Nanobody mutations against a Panacea domain-containing protein

The target was a Panacea domain-containing protein from Xanthomonadaceae: MSGRQANRAAFEVDKAIAATALLVQETNESLYPIMKMMYLADKLHLEKFGRFIAGEQYCAMEKGPVPSFTYSMLKHVRGDDSSDKDFLRAREFFVYHANHMIELKKAPDLEELSESEINSLRAVIDTYKRVGKWAIRDMSHDSAWKDAWTFISRLFKKSARMSKESIAQEFDNADEIIQHLRDDNPGEARMPEKRTHWREAV

The starting nanobody, numbered sequentially along its chain: QVQLVESGGGLVQPGGSLRLSCVDSRSDILYYPVNWYRQAPGKERELVAALSPFLPTKYADSVKGRFTISRDNAKNTVYLQMRDLKPEDTAVYYCNLELGRNPGSNPWGQGTQVTVSS

Folding the sequences together gives this model.
Amino acid sequence: MSGRQANRAAFEVDKAIAATALLVQETNESLYPIMKMMYLADKLHLEKFGRFIAGEQYCAMEKGPVPSFTYSMLKHVRGDDSSDKDFLRAREFFVYHANHMIELKKAPDLEELSESEINSLRAVIDTYKRVGKWAIRDMSHDSAWKDAWTFISRLFKKSARMSKESIAQEFDNADEIIQHLRDDNPGEARMPEKRTHWREAV
Amino acid sequence: QVQLVESGGGLVQPGGSLRLSCVDSRSDILYYPVNWYRQAPGKERELVAALSPFLPTKYADSVKGRFTISRDNAKNTVYLQMRDLKPEDTAVYYCNLELGRNPGSNPWGQGTQVTVSS
């Protein structure tokens, strides 16, 4: 299974729907502030619990980090083609309007979310209500985004993958989180100590 | 109800170290900006250090390189590690949690006294 297919298999569409719906319900914001708030909530949850809320994958784009699977899901609601049948359930919750306005049709299904996931989302909602969408965007422009967003990406309008390890670099507990990520995905993270020691000793 | 409790102050000689703690049993300290302020006799409260989930850590110029703010998520605690203490660091130290749309209305606790004296 390729890394992209394995990452999509870990993406929990119903959690992403519930999290997105909660953000829309509480902020009444358009797509881009919603995506930035999702990033900040995932960043909080990663720092405290070692995982993203819905198993999201982030890419650096010109205006900041983008949750790739959630964005694809919402583009499917807009009418873009998708072979992902699970994205159809998002149409029960959202209508995608002009100017990237997202209308909520159905209340968030909070039973899909754990207490820690809800707490992370609500903390970001509370921060948004205090500081507004422009400050939220600026907060999303962290070192992981800056490192991933290169001159070449800007020139060719490409996105660049943002790893959980890069996002975690700003945390006080970065080493613990990075080790946790390697333990959960040893094939992806390959243990440098084993490779280094084996190479040096043999 | 949000209530923060400061501790770890005391009397210390110049050049010494202290570690202040700020604890909140509600776990709000994990999700929101936490600030340390200090107030010396006859002076206004001043920001010493600010720890934010989303912004770079900030320090007053007078304490950069000597003080470190940090967070222990497992203990729901924010620390202010103070090293190379000087007489001008003598003050009551307060922590403050920035919540919601009502900034500045958070109550100030009793604080913790730090005294740097020979």

Every structure and ranking here came from computation, so "better" and "worse" describe predicted interfaces rather than measured affinities.

Round 1. Leu30Glu ranked far worse than the starting design, our first template. In the nanobody's CDR1 loop, Leu30 had rested against the target's Lys48 and made a backbone hydrogen bond to it. Glutamate might seem a natural partner for lysine, yet the variant had no reliable binding pose. Perhaps the hydrocarbon part of that lysine called for a nonpolar neighbor.

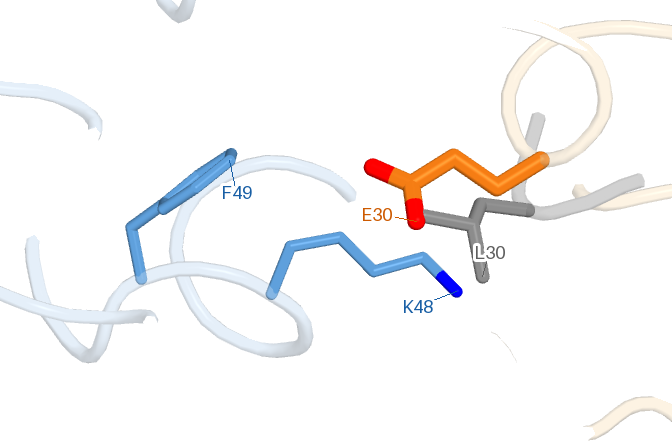
Leu30Glu beside target Lys48 and Phe49, with the old side chain in gray, the new one in orange and target residues in blue. Here and below, any dashes link polar atoms that lie close in one sampled model; some don't hold up in repeat predictions, and the text doesn't count them.

Round 2. With Asp28Leu, predicted affinity was far lower. Asp28, also in CDR1, had made no consistent contact with the target, yet with leucine there the nanobody could not be placed with confidence. The contacts did not explain this result.

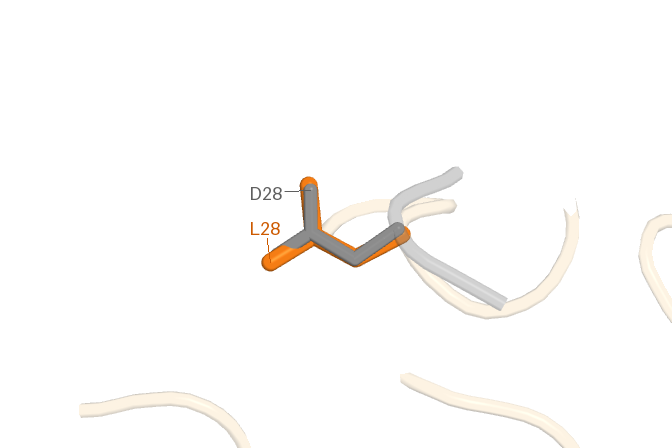
Asp28Leu laid onto the template's pose, with no target residue near enough to draw.

Round 3. Leu30Phe ranked better and became the template. Where leucine had touched only the target's Lys48, phenylalanine lay against Leu44 and Glu47 as well, although the backbone hydrogen bond was gone. The broad ring probably covered more of the nonpolar surface on this helix. The nanobody's framework residue Arg71 also lost its close, like-charged approach to Lys48, which may have helped.

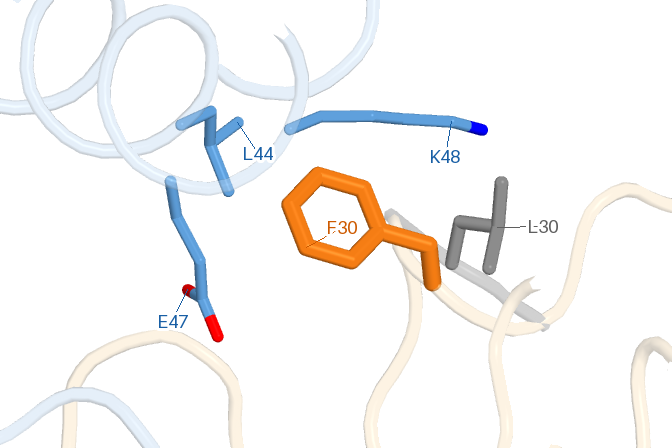
Leu30Phe with target Leu44, Glu47 and Lys48.

Round 4. Asp28Leu, now on the template carrying Phe30, ranked far worse. Here Asp28 had formed a salt bridge with the target's Lys48, and the variant gave no dependable pose. It would be tempting to blame the missing bridge, but leucine had been just as damaging in round 2, when there was no steady bridge to lose.

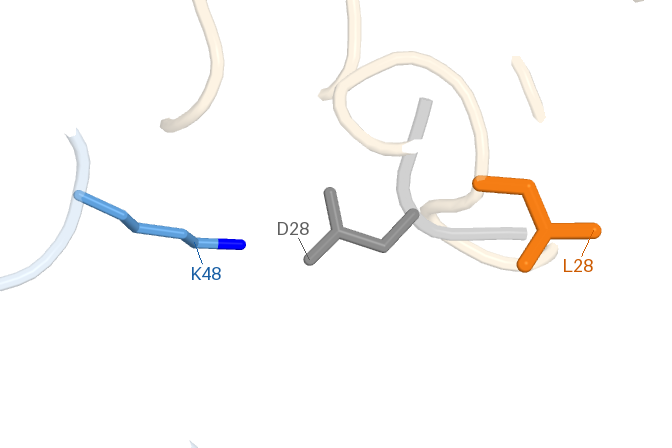
Asp28Leu laid onto the template's pose, near target Lys48.

Round 5. For Tyr32Gln, predicted affinity was much lower. This CDR1 tyrosine only grazed the target's Asp126 in the template, although it had hydrogen-bonded to it in the starting design. Glutamine can donate hydrogen bonds too, but no convincing complex emerged, which hinted that the ring's shape or reach mattered.

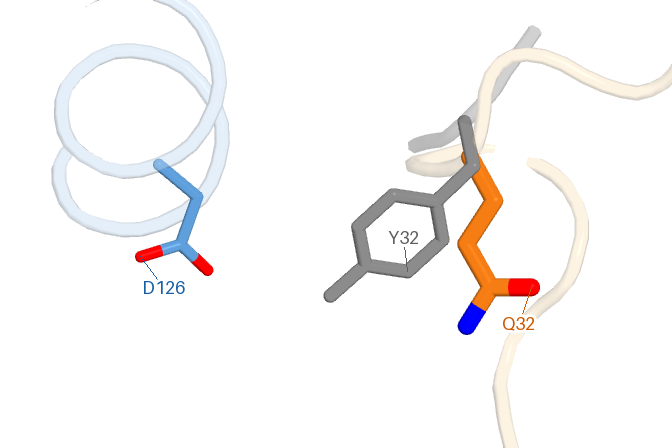
Tyr32Gln next to target Asp126.

Round 6. Asn106Asp ranked far better, and we carried it forward alongside Phe30. Asn106, in CDR3, had had no lasting contact with the target, whereas aspartate formed a salt bridge with the target's Arg130. The backbone of the nanobody's Gly100 gained a hydrogen bond to the same arginine. A negative charge, added with almost no change in size, seemed to draw the loop around this positive side chain.

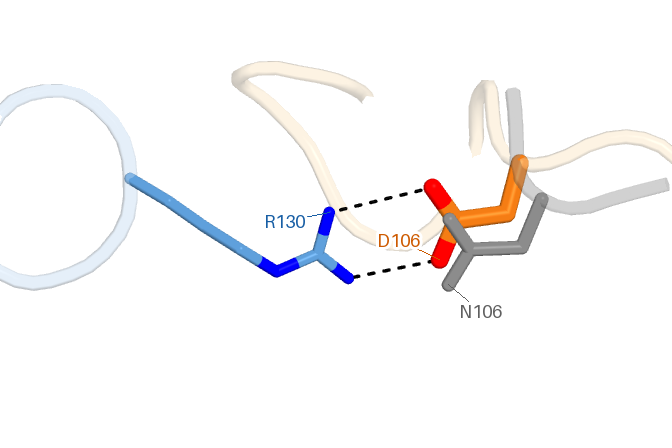
Asn106Asp with target Arg130.

Round 7. Tyr31His ranked far below the new template. In CDR1, Tyr31 had nestled against the target's Leu44, Asn119, Ser120 and Ala123, and with histidine the binding pose became uncertain. The smaller, more polar ring probably could not fill the space between these helical stretches.

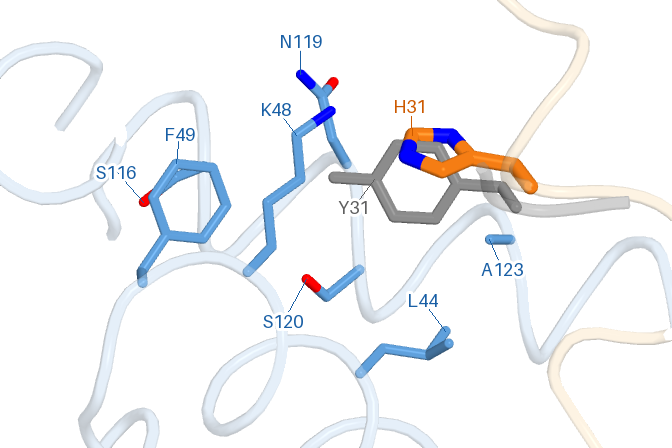
Tyr31His laid onto the template's pose, among target Leu44, Lys48, Phe49, Ser116, Asn119, Ser120 and Ala123.

Round 8. Phe54Leu left predicted affinity far lower. Phe54, in CDR2, had sat on a hydrophobic patch formed by the target's Leu40, Leu44 and Met139, and leucine reached those same residues. Elsewhere, however, the nanobody's Tyr31 lost contact with Leu44, and Gly100 lost its hydrogen bond to Arg130. Being hydrophobic was apparently not enough, and the larger, flat ring may have set how the whole nanobody was seated.

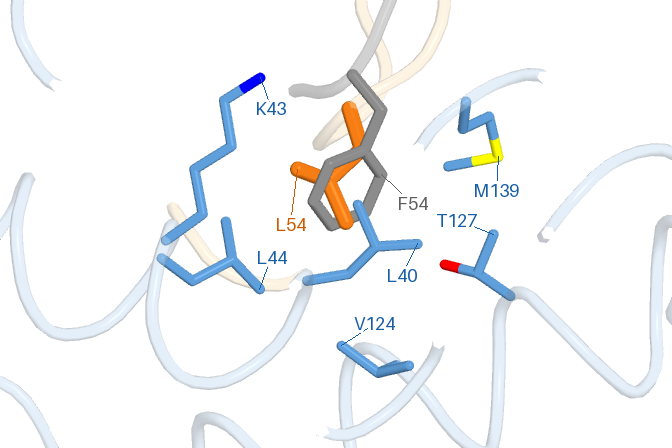
Phe54Leu among target Leu40, Lys43, Leu44, Val124, Thr127 and Met139.

Round 9. Tyr32Ala ranked much worse. In this template Tyr32 leaned on the target's Asp126 and hydrogen-bonded to it, while alanine kept no steady contact. The nanobody also lost Tyr31's contact with Ser120 and Asp106's salt bridge to Arg130. Together with the glutamine result, this suggested that the tyrosine braced the interface beyond its immediate partner.

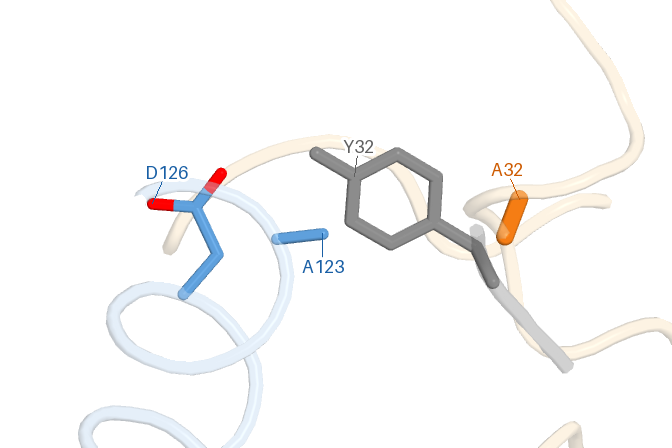
Tyr32Ala with target Ala123 and Asp126.

Round 10. Predicted affinity was lower with Phe30Tyr. Phenylalanine had covered the target's Leu44, Glu47 and Lys48, but tyrosine kept only Lys48, and the nanobody's Asp28 lost its salt bridge to that lysine. The added hydroxyl may have pushed the ring off its seat. As with glutamate in round 1, a polar group seemed unwelcome here.

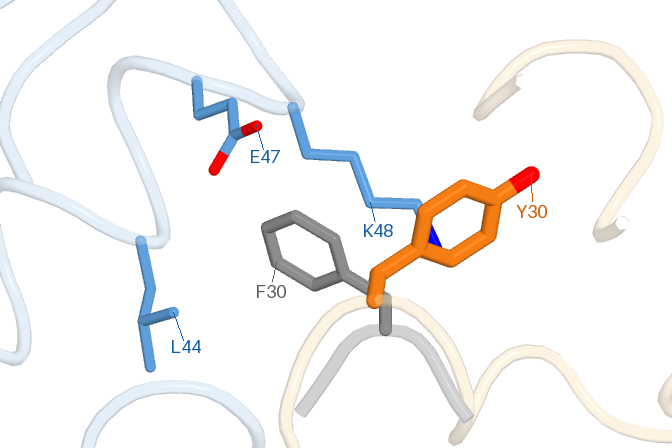
Phe30Tyr beside target Leu44, Glu47 and Lys48.

Round 11. Asp28Ala ranked about level with the template, which we kept. Aspartate's salt bridge to the target's Lys48 disappeared, and alanine made no regular contact in its place. The bridge therefore appeared dispensable. The earlier losses more likely reflected something about leucine itself, perhaps an effect of its hydrophobic bulk on the loop.

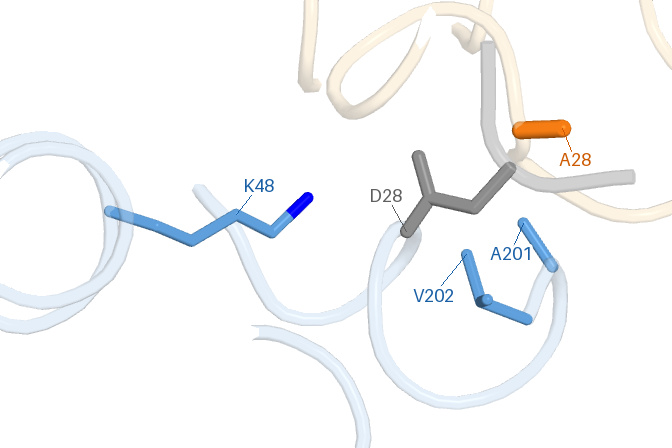
Asp28Ala with target Lys48, Ala201 and Val202.

Round 12. With Asp28Glu, predicted affinity was essentially unchanged, and the template stayed. Glutamate preserved the charge but did not hold the bridge to the target's Lys48, and the nanobody's Tyr31 slipped away from Leu44. Again, the ranking did not seem to depend on that salt bridge.

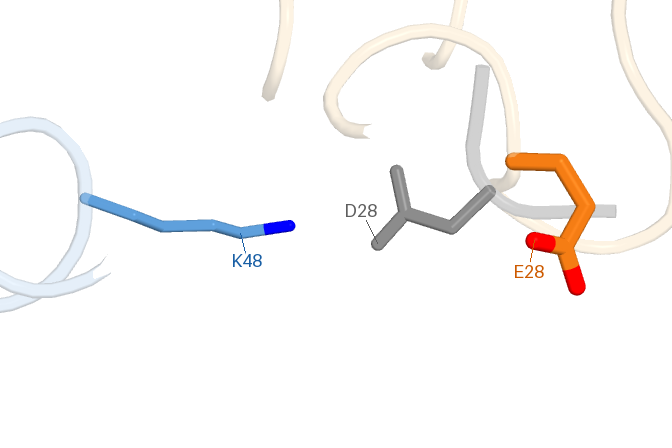
Asp28Glu near target Lys48.

Round 13. Glu98Arg ranked far worse. Glu98, in CDR3, had lain against the target's Arg130 and formed a salt bridge with it, so the mutation put positive charge beside positive charge. The nanobody's Gly100 and Asp106 both lost their bonds to Arg130, although Pro33 came to rest against it. Repulsion was the likely reason this network came apart.

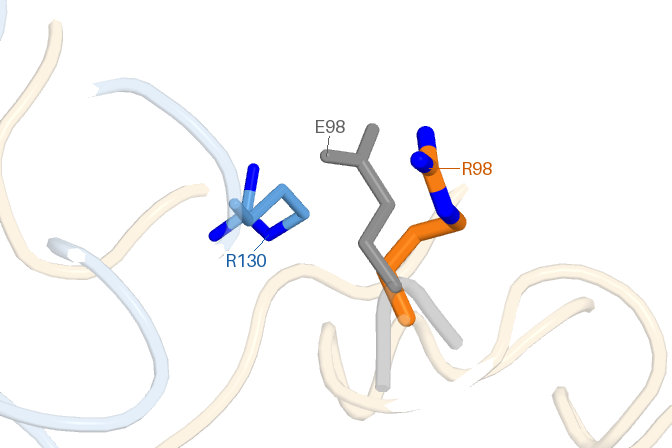
Glu98Arg facing target Arg130.

Round 14. Glu98Leu gave a lower predicted affinity. Leucine still pressed against the target's Arg130 and made a backbone hydrogen bond to it, and the nanobody's Pro33 gained contact there too. But the salt bridges from both Glu98 and Asp106 were gone. The order at position 98, negative above neutral above positive, was what we would expect opposite an arginine.

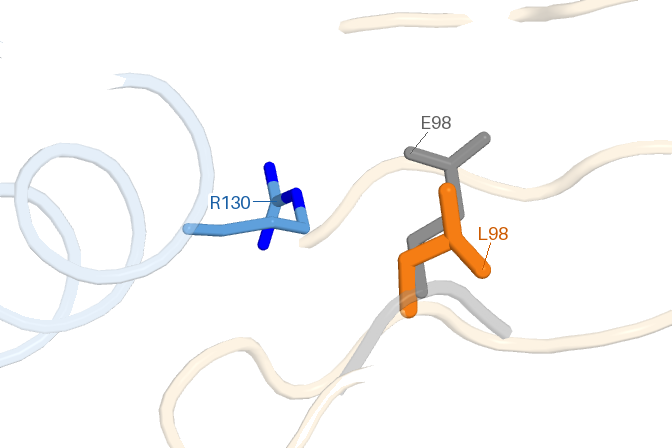
Glu98Leu against target Arg130.

Round 15. Pro103Tyr ranked worse than the template. This CDR3 proline had only brushed the target's Arg130, and tyrosine found no stable contact. Around that arginine, the nanobody lost Glu98's packing, Gly100's hydrogen bond and Asp106's salt bridge, while gaining contact through Pro33. Proline restricts the backbone, so it may have been holding the loop in shape.

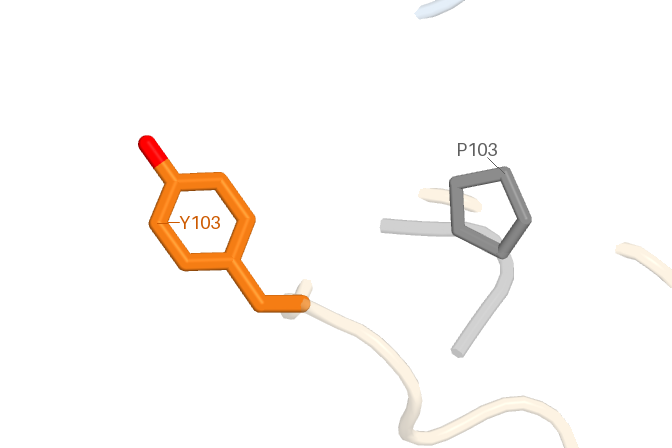
Pro103Tyr with the template laid onto the new pose and no target residue close enough to draw.

Round 16. For Gly100Asp, predicted affinity was far lower. Gly100, in CDR3, had hydrogen-bonded to the target's Arg130 through its backbone, whereas aspartate hardly reached it. The nanobody's Glu98 lost both its packing and its salt bridge there, and Asp106 lost its bridge too. Another acid was thus no automatic gain. The loop may have needed glycine's small size or backbone freedom, or the new charge may have repelled the neighboring acids.

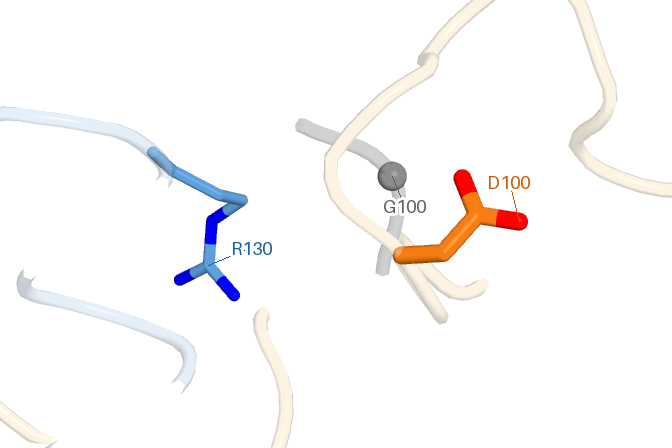
Gly100Asp beside target Arg130.

Round 17. Leu99Thr ranked worse. Leu99, in CDR3, had made only glancing contact with the target's Arg130, and threonine just skimmed Asp126 and Arg130. The nanobody gained a salt bridge from Arg101 to Asp126 and a contact from Pro33 to Arg130, but Gly100 and Asp106 lost their bonds to that arginine. The smaller, polar residue seemed to rearrange the loop, with the new contacts not making up for the old.

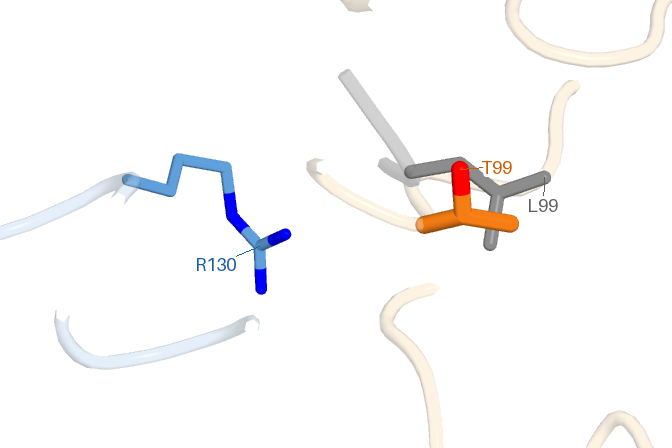
Leu99Thr near target Arg130.

Round 18. Pro103Val had a lower predicted affinity than the template. Proline's faint contact with the target's Arg130 vanished, and valine made no steady contact of its own. Once more the nanobody's Pro33 met Arg130 while Gly100 and Asp106 let go of it. Similar losses with compact valine and bulky tyrosine pointed to proline's backbone constraint rather than to side-chain size.

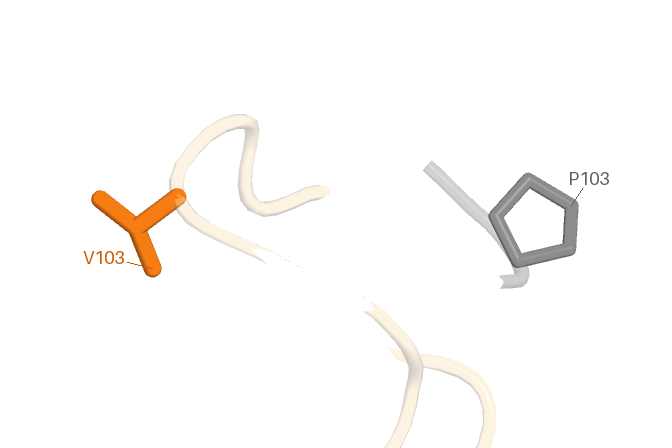
Pro103Val with the template laid onto the new pose and no target residue within drawing range.

The best design overall was the round 6 template, Leu30Phe + Asn106Asp, which ranked far better than the start and had a confidently predicted interface. Its sequence was: QVQLVESGGGLVQPGGSLRLSCVDSRSDIFYYPVNWYRQAPGKERELVAALSPFLPTKYADSVKGRFTISRDNAKNTVYLQMRDLKPEDTAVYYCNLELGRNPGSDPWGQGTQVTVSS

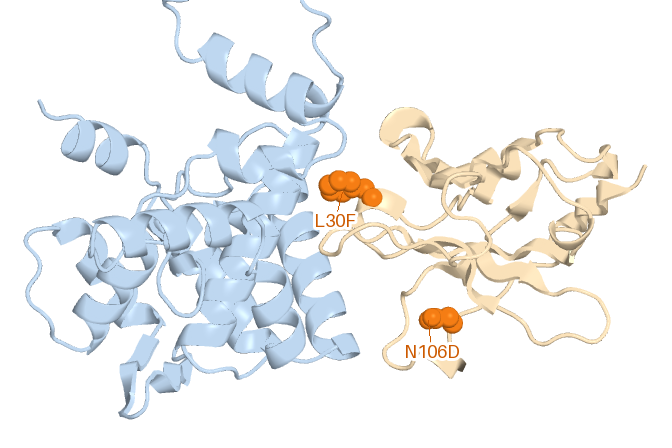
The whole final complex, with the target in pale blue, the nanobody in pale orange and the mutated side chains Phe30 and Asp106 as orange spheres.

So what did this target want? Along its helices, the predictions favored aromatic side chains on the nanobody: Phe30 over the target's Leu44, Glu47 and Lys48, Tyr31 against Leu44, Asn119, Ser120 and Ala123, Tyr32 bonded to Asp126, and Phe54 on Leu40, Leu44 and Met139. The nanobody's Leu55 also touched Met139, and its Arg71 paired with Glu47, but neither was mutated.

Around the target's Arg130, the predictions favored acids at nanobody positions 98 and 106 and glycine at 100, with Leu99 and Pro103 kept, probably to support the loop. Position 28 accepted aspartate, alanine or glutamate. The changes to avoid, by these rankings, were leucine at 28, polar groups at 30, smaller replacements for the aromatic residues, an extra acid at 100, and removal or reversal of the charge at 98.